A tyrosine near the start of the target's chain sets the character of this site: it lies in a strand, offers both an aromatic ring and a hydroxyl group, and has charged residues for neighbours. The target is Immunity protein 26 from Flavobacteriales, possibly only one domain of it.

Target sequence: MEAGTLLYIKNYMFDNGQRKDKFFLILKRVGDSDALLISLPSSKDYVPSTQSNCVEISSANQTAFIFNAGEIITNTNFSFSVRTYLYGQYITVKSVDDFNNDYPQEGRDYEKIGKLKYRILQQVIDCFKQSATVKNKIKKIL

The binder is a minibinder of 91 residues, and two of its helices supply the contacts described here.

Starting design: GLAEVRAQLADAIASRAEHKRRLAVVQRQYRAVAARVERERGPPENATPQQRQLLRQLKNDRAELLNDIQAYSFIRDADKVRIRELERQLQ

Backbone model:
């Protein structure tokens, strides 16, 4: 469960109790703790038109990082088939124990898609480190 | 042991069947939403703010369904490989 690992979680449980299959991106291991800084990639487009991969959306108090459709982003040549976003306000911390309790078995509960190319992972991290809206607690972990 | 391999095989078969079923459902939903997007596209000069908001919502729904199609196809294919491996272990 290294930084840059992209998973697909079968039947991911959101905080509100709803369940849906979701991509699950590990941004970083949190210090000496057994915890993960994660982002859930989304295909929902709330981003104004722009040419940048890193977009501040001041009116929504958000920062978005953009993966373009068809862009190869992992060491396994994976690409999203649609334009896909990481939203900075939804970056969160998840304990490895909670993950293992909820999704204990690869194949049954999740699939490993691949690992983000190092340069792309750095672009994601840099985008959220410079953000005006990402929580300071999160930026210190990045 | 052989009992564990048989259990894993049953799980993989069930997973593949479920994801084939989900794929058929979301492909049908995708086609319906894609068709609705085209119907709502209309002449842009006459679109109200409400019509523009609806079209944006439909386009987001379409993108989410296409993402689901990609994911379910990936899982179905991964399950197929896993089934083949487990069947070989039972020979």
């Amino acid at each position: 469960m290294e930084a840059g690992t992209l998973l697909y979680i079968k039947n991911y449980m959101f905080d509100n109790g709803q369940r849906k299959d979701k991509f699950f991106l590990i941004l970083k291991r949190v210090g000496d703790s057994d915890a993960l800084l994660i982002s859930l990639p989304s295909s929902k487009d709330y981003v104004p038109s722009t040419q940048s991969n890193c977009v501040e959306i001041s009116s929504a108090n958000q920062t978005a990082f953009i993966f373009n459709a068809g862009e190869i982003i992992t060491n396994t040549n994976f690409s999203f088939s649609v334009r896909t976003y990481l939203y900075g306000q939804y970056i969160t911390v998840k304990s490895v124990d909670d993950f293992n309790n909820d999704y204990p078995q690869e194949g049954r509960d999740y699939e490993k898609i691949g690992k983000l190319k190092y340069r792309i992972l750095q672009q994601v991290i840099d985008c959220f480190k410079q953000s005006a809206t990402v929580k300071n607690k999160i930026k210190k972990i990045l | 042991g052989l009992a564990e391999v048989r259990a894993q095989l049953a799980d993989a078969i069930a997973s593949r069947a479920e994801h084939k079923r989900r794929l058929a459902v979301v492909q049908r939903q995708y086609r319906a939403v894609a068709a609705r997007v085209e119907r709502e596209r209309g002449p842009p000069e006459n679109a109200t703010p409400q019509q523009r908001q609806l079209l944006r919502q439909l386009k987001n729904d379409r993108a989410e369904l296409l993402n689901d199609i990609q994911a379910y196809s990936f899982i179905r294919d991964a399950d197929k490989v896993r089934i083949r491996e487990l069947e070989r272990q039972l020979q």

The tyrosine is Tyr8 of the target. In the starting design it meets Ala71 and Ile75 of the binder's helix 2. Around it the target presents Lys10, Lys20, Asp21 and Glu111, an apolar group including Phe23, Phe78 and Ile113, and a loop from Phe78 to Val82. Helix 2 covers most of this surface, while helix 1 adds polar contacts through Ser15 and Arg22. Structures and changes in binding alike are computed here, and none has been measured. Each variant is compared with the running best, and its substitutions are carried forward only if predicted binding improves.

The first variant carries Asn67→Ser, in helix 2. In the starting design, Asn67 lies against target Phe23. The substitution sharply reduces predicted binding, and the starting design remains the running best. The model no longer places residue 67 with confidence, so no new contact can be read from it. Serine is smaller than asparagine and lacks its amide, which may leave too little side chain to serve this position.

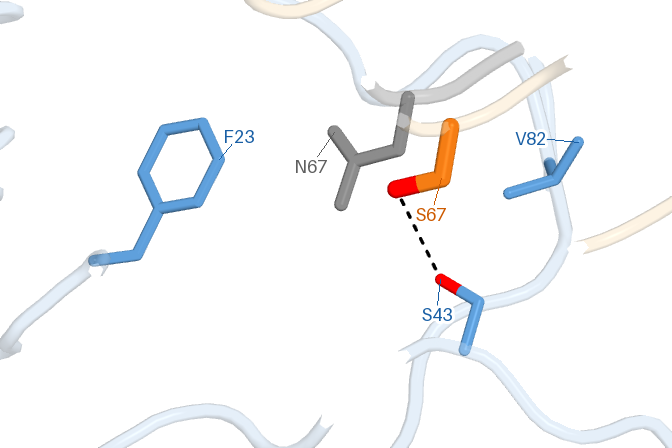
The Asn67→Ser substitution in orange, with the old side chain in gray and target residues Phe23, Ser43 and Val82 in blue. The close-ups each come from a single predicted structure, whose polar contacts are dashed; a bond that most other predictions lack is treated as absent in the text.

The next variant combines Gln8→Glu in helix 1 with Ala63→Ser in helix 2. Gln8 has no steady contact with the target, and Ala63 only grazes Ser43 and Val82. The pair strongly improves predicted binding, and both substitutions enter the running best. The contacts do not explain so large a gain: Glu8 still has no steady partner, and Ser63 makes only marginal contact with Lys44. Nor can the gain be assigned to one substitution, since they were made together.

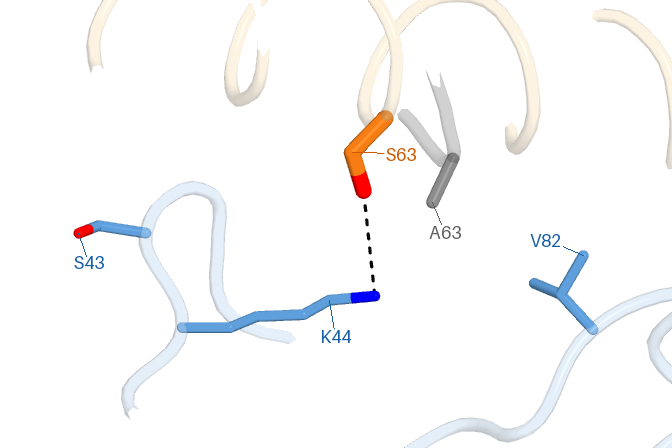
Ala63→Ser beside target residues Ser43, Lys44 and Val82.

Asp68→Tyr follows, again in helix 2. Asp68 hydrogen-bonds to target Tyr8 but also sits close to Asp21, which carries the same negative charge. The variant outperforms the running best in silico, and Tyr68 is carried forward. The new side chain lies against Asp21 and Phe23 and hydrogen-bonds to the backbone of Asp21, while Gln70 loses a hydrogen bond to Ser81. The likely benefit is twofold: a repulsive charge is gone, and an aromatic ring now meets an aromatic neighbour.

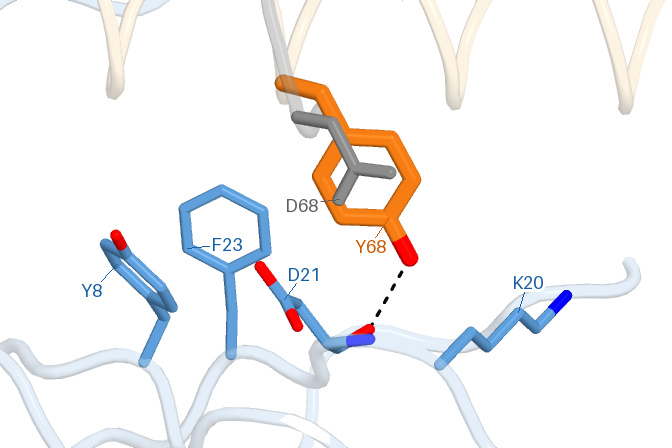
Asp68→Tyr with target residues Tyr8, Lys20, Asp21 and Phe23.

Glu64→Gly removes a whole side chain from helix 2. Glu64 forms a salt bridge with target Lys20. Predicted binding is essentially unchanged, so Glu64 stays. Gly64 has no steady contact, although His19 of the binder gains a hydrogen bond to Glu111. The salt bridge may contribute little net binding in this model, as an exposed ion pair often does.

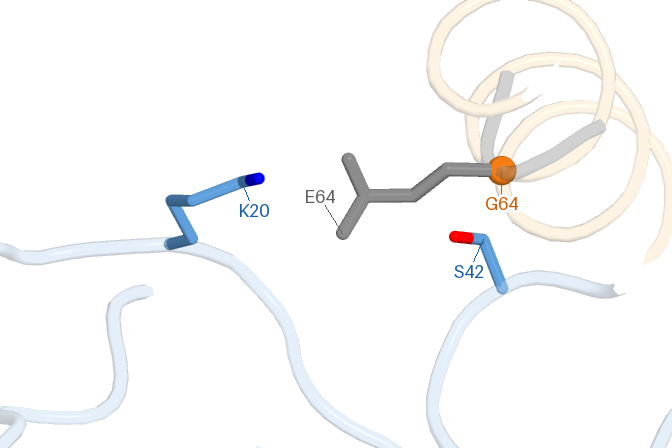
Glu64→Gly with target residues Lys20 and Ser42.

In Phe74→Glu, a charged side chain takes the place of an aromatic one. Phe74 of helix 2 rests against Thr76, Asn77, Phe78 and Ile113 of the target. Predicted binding falls sharply, and Phe74 is retained. The position of Glu74 against the target is not modelled with confidence. A negative charge is probably a poor substitute for an apolar ring beside Phe78 and Ile113.

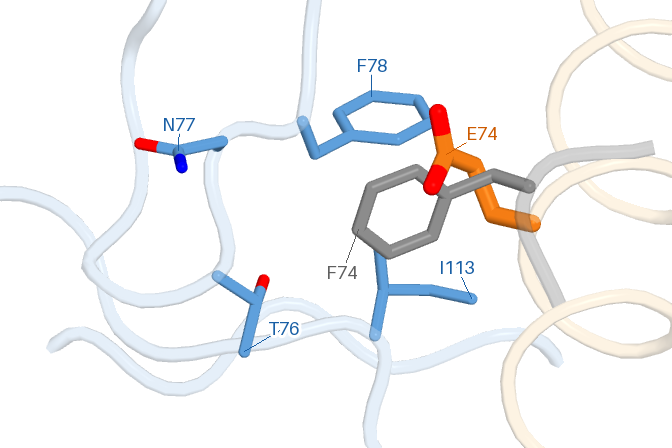
Phe74→Glu with target residues Thr76, Asn77, Phe78 and Ile113.

The same position changes again in Arg22→Lys/Phe74→Ile. Arg22, in helix 1, forms a salt bridge with target Asp21 but lies near the like-charged Lys10; Phe74 has the apolar contacts just described. This double variant ranks level with the running best, which does not change. Lys22 finds no steady partner, and Ile74 keeps only Phe78. Elsewhere Arg56 reaches Asp45, the backbone of Leu66 and the side chain of Asn67 each hydrogen-bond to Ser81, and Gln70 loses its bond to the backbone of Ser79. Isoleucine at least preserves the apolar character of position 74, which may be why the loss of contacts costs so little.

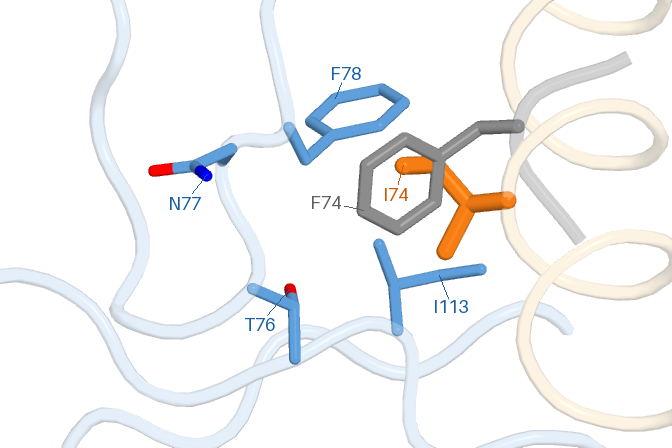
Phe74→Ile with target residues Thr76, Asn77, Phe78 and Ile113.

Arg22→Leu tests helix 1 on its own. It replaces the same arginine, with its salt bridge to Asp21 and its proximity to Lys10. Predicted binding is again about the same, and Arg22 remains. Leu22 makes no steady contact; Glu64 now lies against Ser42, and Ile75 loses Glu111. One reading is that attraction to Asp21 and repulsion from Lys10 roughly cancel in the arginine, so that losing both changes little.

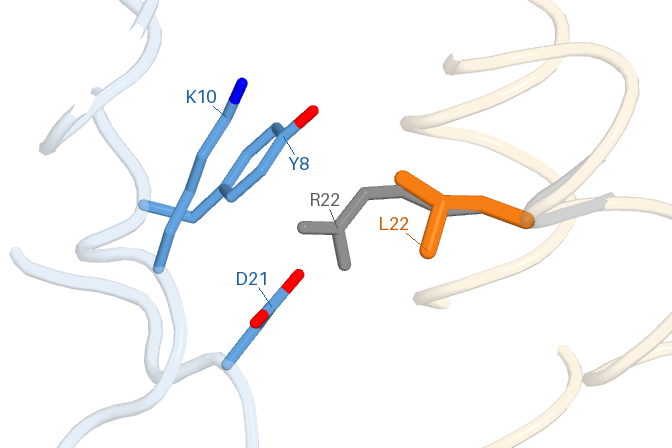
Arg22→Leu with target residues Tyr8, Lys10 and Asp21.

Glu18→Thr, also in helix 1, alters a residue that makes only slight contact with target Lys10. The variant underperforms the running best in silico, and Glu18 is kept. Thr18 has the same slight contact with Lys10, so the contact list does not account for the result. The loss of a negative charge near a lysine is a plausible cause, though only an inference.

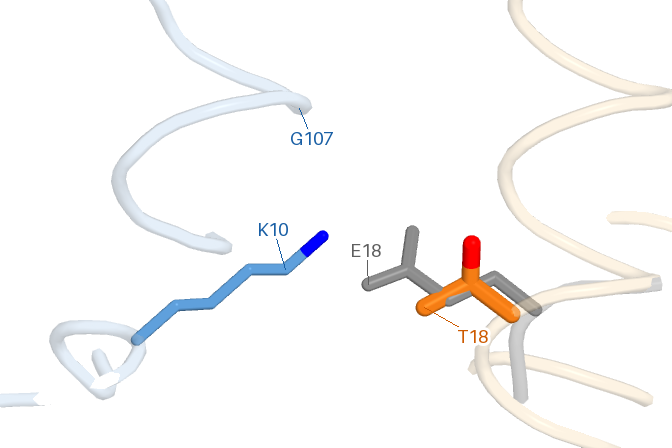
Glu18→Thr with target residues Lys10 and Gly107.

Two aromatic side chains enter helix 1 together in His19→Trp/Arg22→Phe. His19 hydrogen-bonds to Tyr8 and lies against Glu111, while Arg22 pairs with Asp21 near Lys10. Predicted binding is greatly reduced, and neither substitution is adopted. Yet Trp19 touches Lys10 and Glu111, Phe22 also touches Lys10, Glu64 meets Ser42, and Asn67 hydrogen-bonds to the backbone of Ser81. These contacts do not explain the loss, and the pair does not show which substitution is responsible.

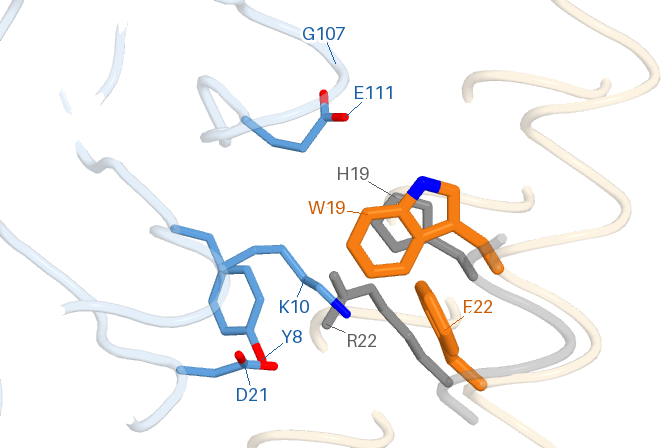
His19→Trp and Arg22→Phe with target residues Tyr8, Lys10, Asp21, Gly107 and Glu111.

Gln70→Leu exchanges an amide for an apolar side chain of similar size. Gln70, in helix 2, lies against target Phe78 and hydrogen-bonds to the backbone of Ser79. Predicted binding drops severely, and Gln70 stays in the running best. Leu70 has no reliably modelled placement. Leucine cannot form the hydrogen bond that glutamine makes to the loop, which probably matters more here than added apolar surface.

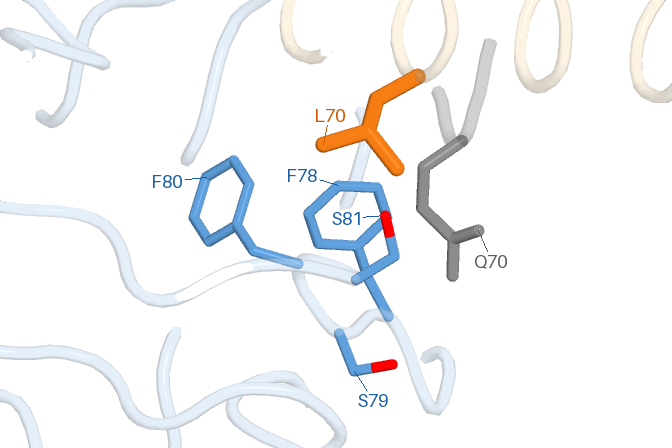
Gln70→Leu with target residues Phe78, Ser79, Phe80 and Ser81.

His19→Val/Arg22→His returns to the two helix 1 positions. The starting contacts are as before: His19 with Tyr8 and Glu111, Arg22 with Asp21 and Lys10. This time predicted binding holds steady, and the running best stands. Neither new side chain has a steady contact, while the backbone of Leu66 and the side chain of Asn67 gain hydrogen bonds to Ser81. Those gains may offset what helix 1 gives up.

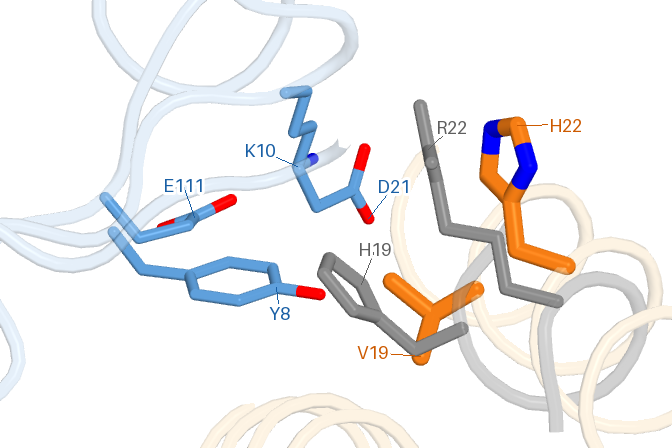
His19→Val and Arg22→His with target residues Tyr8, Lys10, Asp21 and Glu111.

Leu66→Arg places a positive charge in helix 2, where Leu66 lies against target Val82. The variant neither gains nor loses appreciably in predicted binding, and Leu66 is retained. Arg66 still covers Val82, and Asn60 now meets Ser43. The long carbon chain of arginine can probably stand in for leucine against the valine.

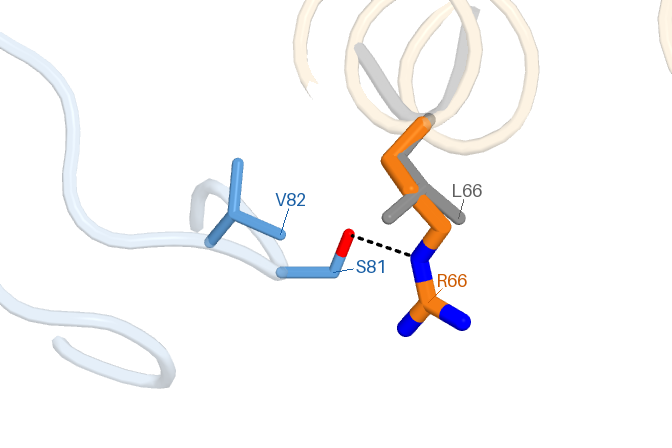
Leu66→Arg with target residues Ser81 and Val82.

Asp79→Lys reverses a charge near the end of helix 2. Asp79 has no steady contact in the running best, though in the starting design it sits close to the like-charged Glu111. Predicted binding is improved, and Lys79 is carried forward. It forms a salt bridge with Glu111. Glu8 now meets Gly107, although near Glu111 and its like charge, and Asp11 pairs with Lys10, while Arg22 loses Asp21. Opposite charges at position 79 and Glu111 offer the simplest explanation.

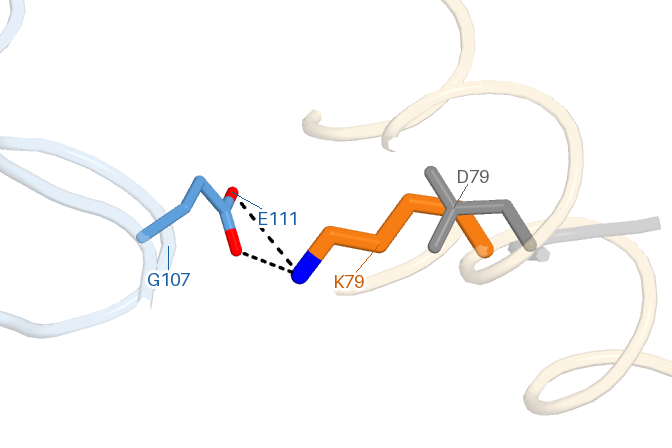
Asp79→Lys with target residues Gly107 and Glu111.

Arg52→Lys/Asn60→Asp changes two helix 2 positions. Arg52 has no steady contact, and Asn60 lightly touches Ser42, Ser43 and Lys44. The variant matches the running best in silico and does not replace it. Lys52 remains without a partner, whereas Asp60 settles against Lys44. Any benefit of placing a negative charge by that lysine is too small to show in the ranking.

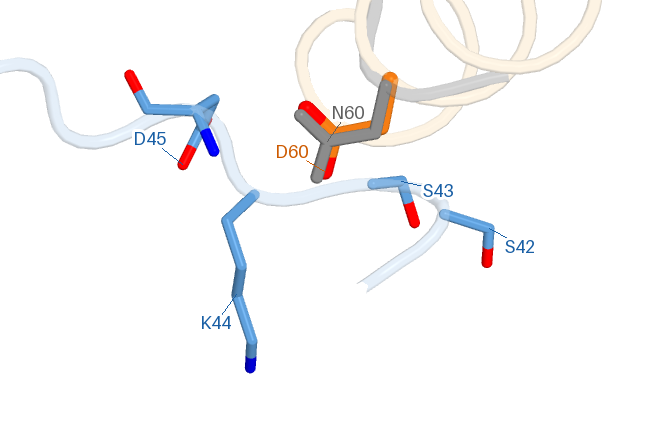
Asn60→Asp with target residues Ser42, Ser43, Lys44 and Asp45.

Ser63→Gln/Asn67→Leu brings attention back to position 67. In the running best, Ser63 brushes Ser43 and Val82. Asn67 lies against Phe80 and hydrogen-bonds to the side chains of Ser81 and Thr84 and to the backbone of Ser81. Predicted binding is reduced, and both original residues stay. Gln63 has only marginal contact with Val82, while Leu67 covers Phe80 and Val82 without the hydrogen bonds. Gln70 gains contact with Phe80 and the backbone of Ser81, but Asp11 loses Lys10 and the backbone of Leu66 loses Ser81. The missing polar contacts at 67 are a likely cause, though the pairing leaves this unproven.

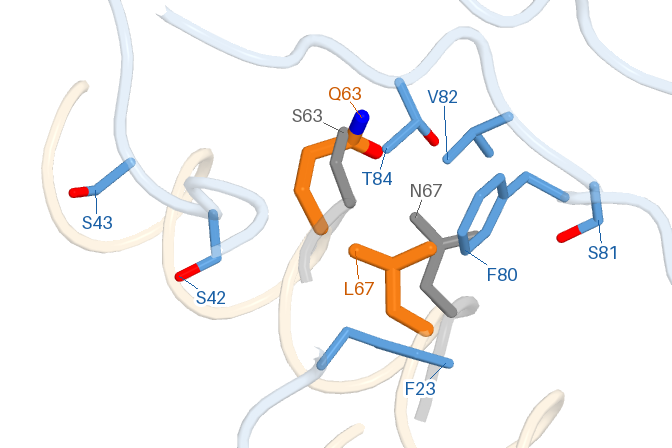
Ser63→Gln and Asn67→Leu with target residues Phe23, Ser42, Ser43, Phe80, Ser81, Val82 and Thr84.

Asn60→Tyr puts a large aromatic side chain where asparagine only skims Ser42, Ser43 and Lys44. Predicted binding is unchanged, and Asn60 remains. Tyr60 makes fuller contact with Ser43 and Lys44, but this polar loop offers the ring no apolar partner, which may explain the absence of a gain.

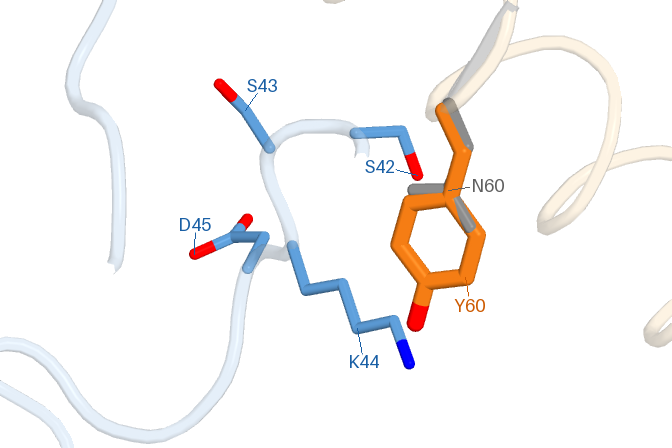
Asn60→Tyr with target residues Ser42, Ser43, Lys44 and Asp45.

Asn60→Trp/Gln70→Thr pairs a still larger ring with a smaller polar residue. Asn60 has the same light contacts, and Gln70 lies against Phe78 and Ser81 while hydrogen-bonding to the backbone of Ser79. The variant is on a par with the running best, which is kept. Trp60 covers Lys44; Thr70 retains Phe78 and hydrogen-bonds to Ser81. Threonine, unlike leucine, can still hydrogen-bond to the loop, which may be why position 70 accepts it here.

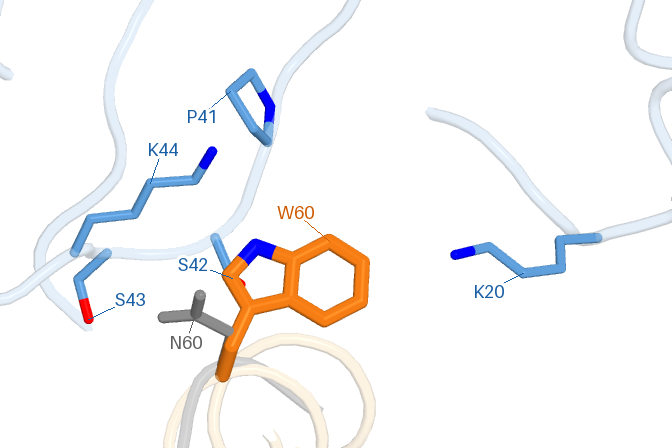
Asn60→Trp with target residues Lys20, Pro41, Ser42, Ser43 and Lys44.

Asn67→Ile/Phe74→Tyr alters two central positions of helix 2. Asn67 has its contacts with Phe80, Ser81 and Thr84, and Phe74 lies against Thr76, Phe78 and Ile113. The pair lowers predicted binding, so neither substitution is carried forward. Ile67 touches Phe23, Phe80, Val82 and Thr84 but has no hydrogen bond; Tyr74 gains hydrogen bonds to Thr76 and to the backbone of Ile113. Ser63 also bonds to Ser43, and Gln70 loses the backbone of Ser79. Loss of the asparagine's polar contacts is again a reasonable suspicion, but the two effects cannot be separated.

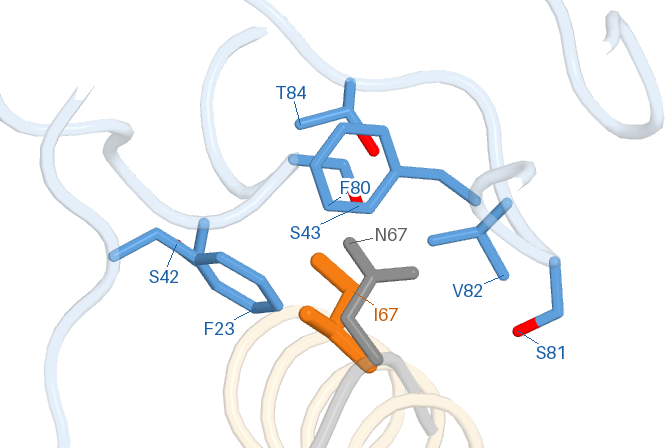
Asn67→Ile with target residues Phe23, Ser42, Ser43, Phe80, Ser81, Val82 and Thr84.

The overall best is therefore the starting design with Gln8→Glu, Ala63→Ser, Asp68→Tyr and Asp79→Lys, and its predicted binding is far better than that of the start.

Final design: GLAEVRAELADAIASRAEHKRRLAVVQRQYRAVAARVERERGPPENATPQQRQLLRQLKNDRSELLNYIQAYSFIRDAKKVRIRELERQLQ

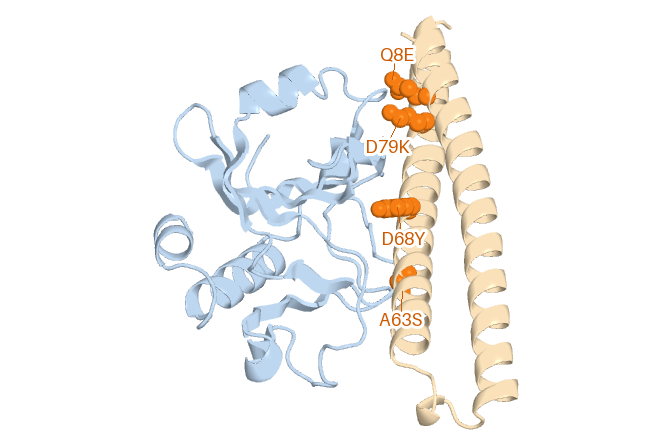
The whole final complex, with the target in pale blue, the binder in pale orange, and the side chains that differ from the start as orange spheres.

What this target wants, as far as the predictions show, is a helix 2 that matches each patch in kind. Position 67 favors asparagine, which serves the Ser81 and Thr84 region: serine alone is much worse, and leucine and isoleucine each appear in weaker pairs. Position 70 favors a polar side chain that can hydrogen-bond to the loop from Ser79 to Ser81; leucine is to be avoided. Position 74 favors an apolar side chain against Phe78 and Ile113. Glutamate fails there, isoleucine is tolerated alongside Arg22→Lys, and tyrosine remains unresolved.

Charge matters at the edges. Tyrosine at 68 is preferred to an aspartate facing Asp21, and lysine at 79 suits Glu111. Glutamate at 18 is favored over threonine, for reasons the contacts leave open. More contact is not in itself a gain: larger side chains at 60 bring no predicted benefit, and the two aromatics at 19 and 22 together are best avoided. Positions 22, 60, 64 and 66 tolerate several changes, so they offer room for other needs. The joint gain from Glu8 and Ser63 is worth keeping, but its source is unknown. Ala71, Tyr72 and Ile75 also meet Tyr8 in the final model, but no substitution tests them.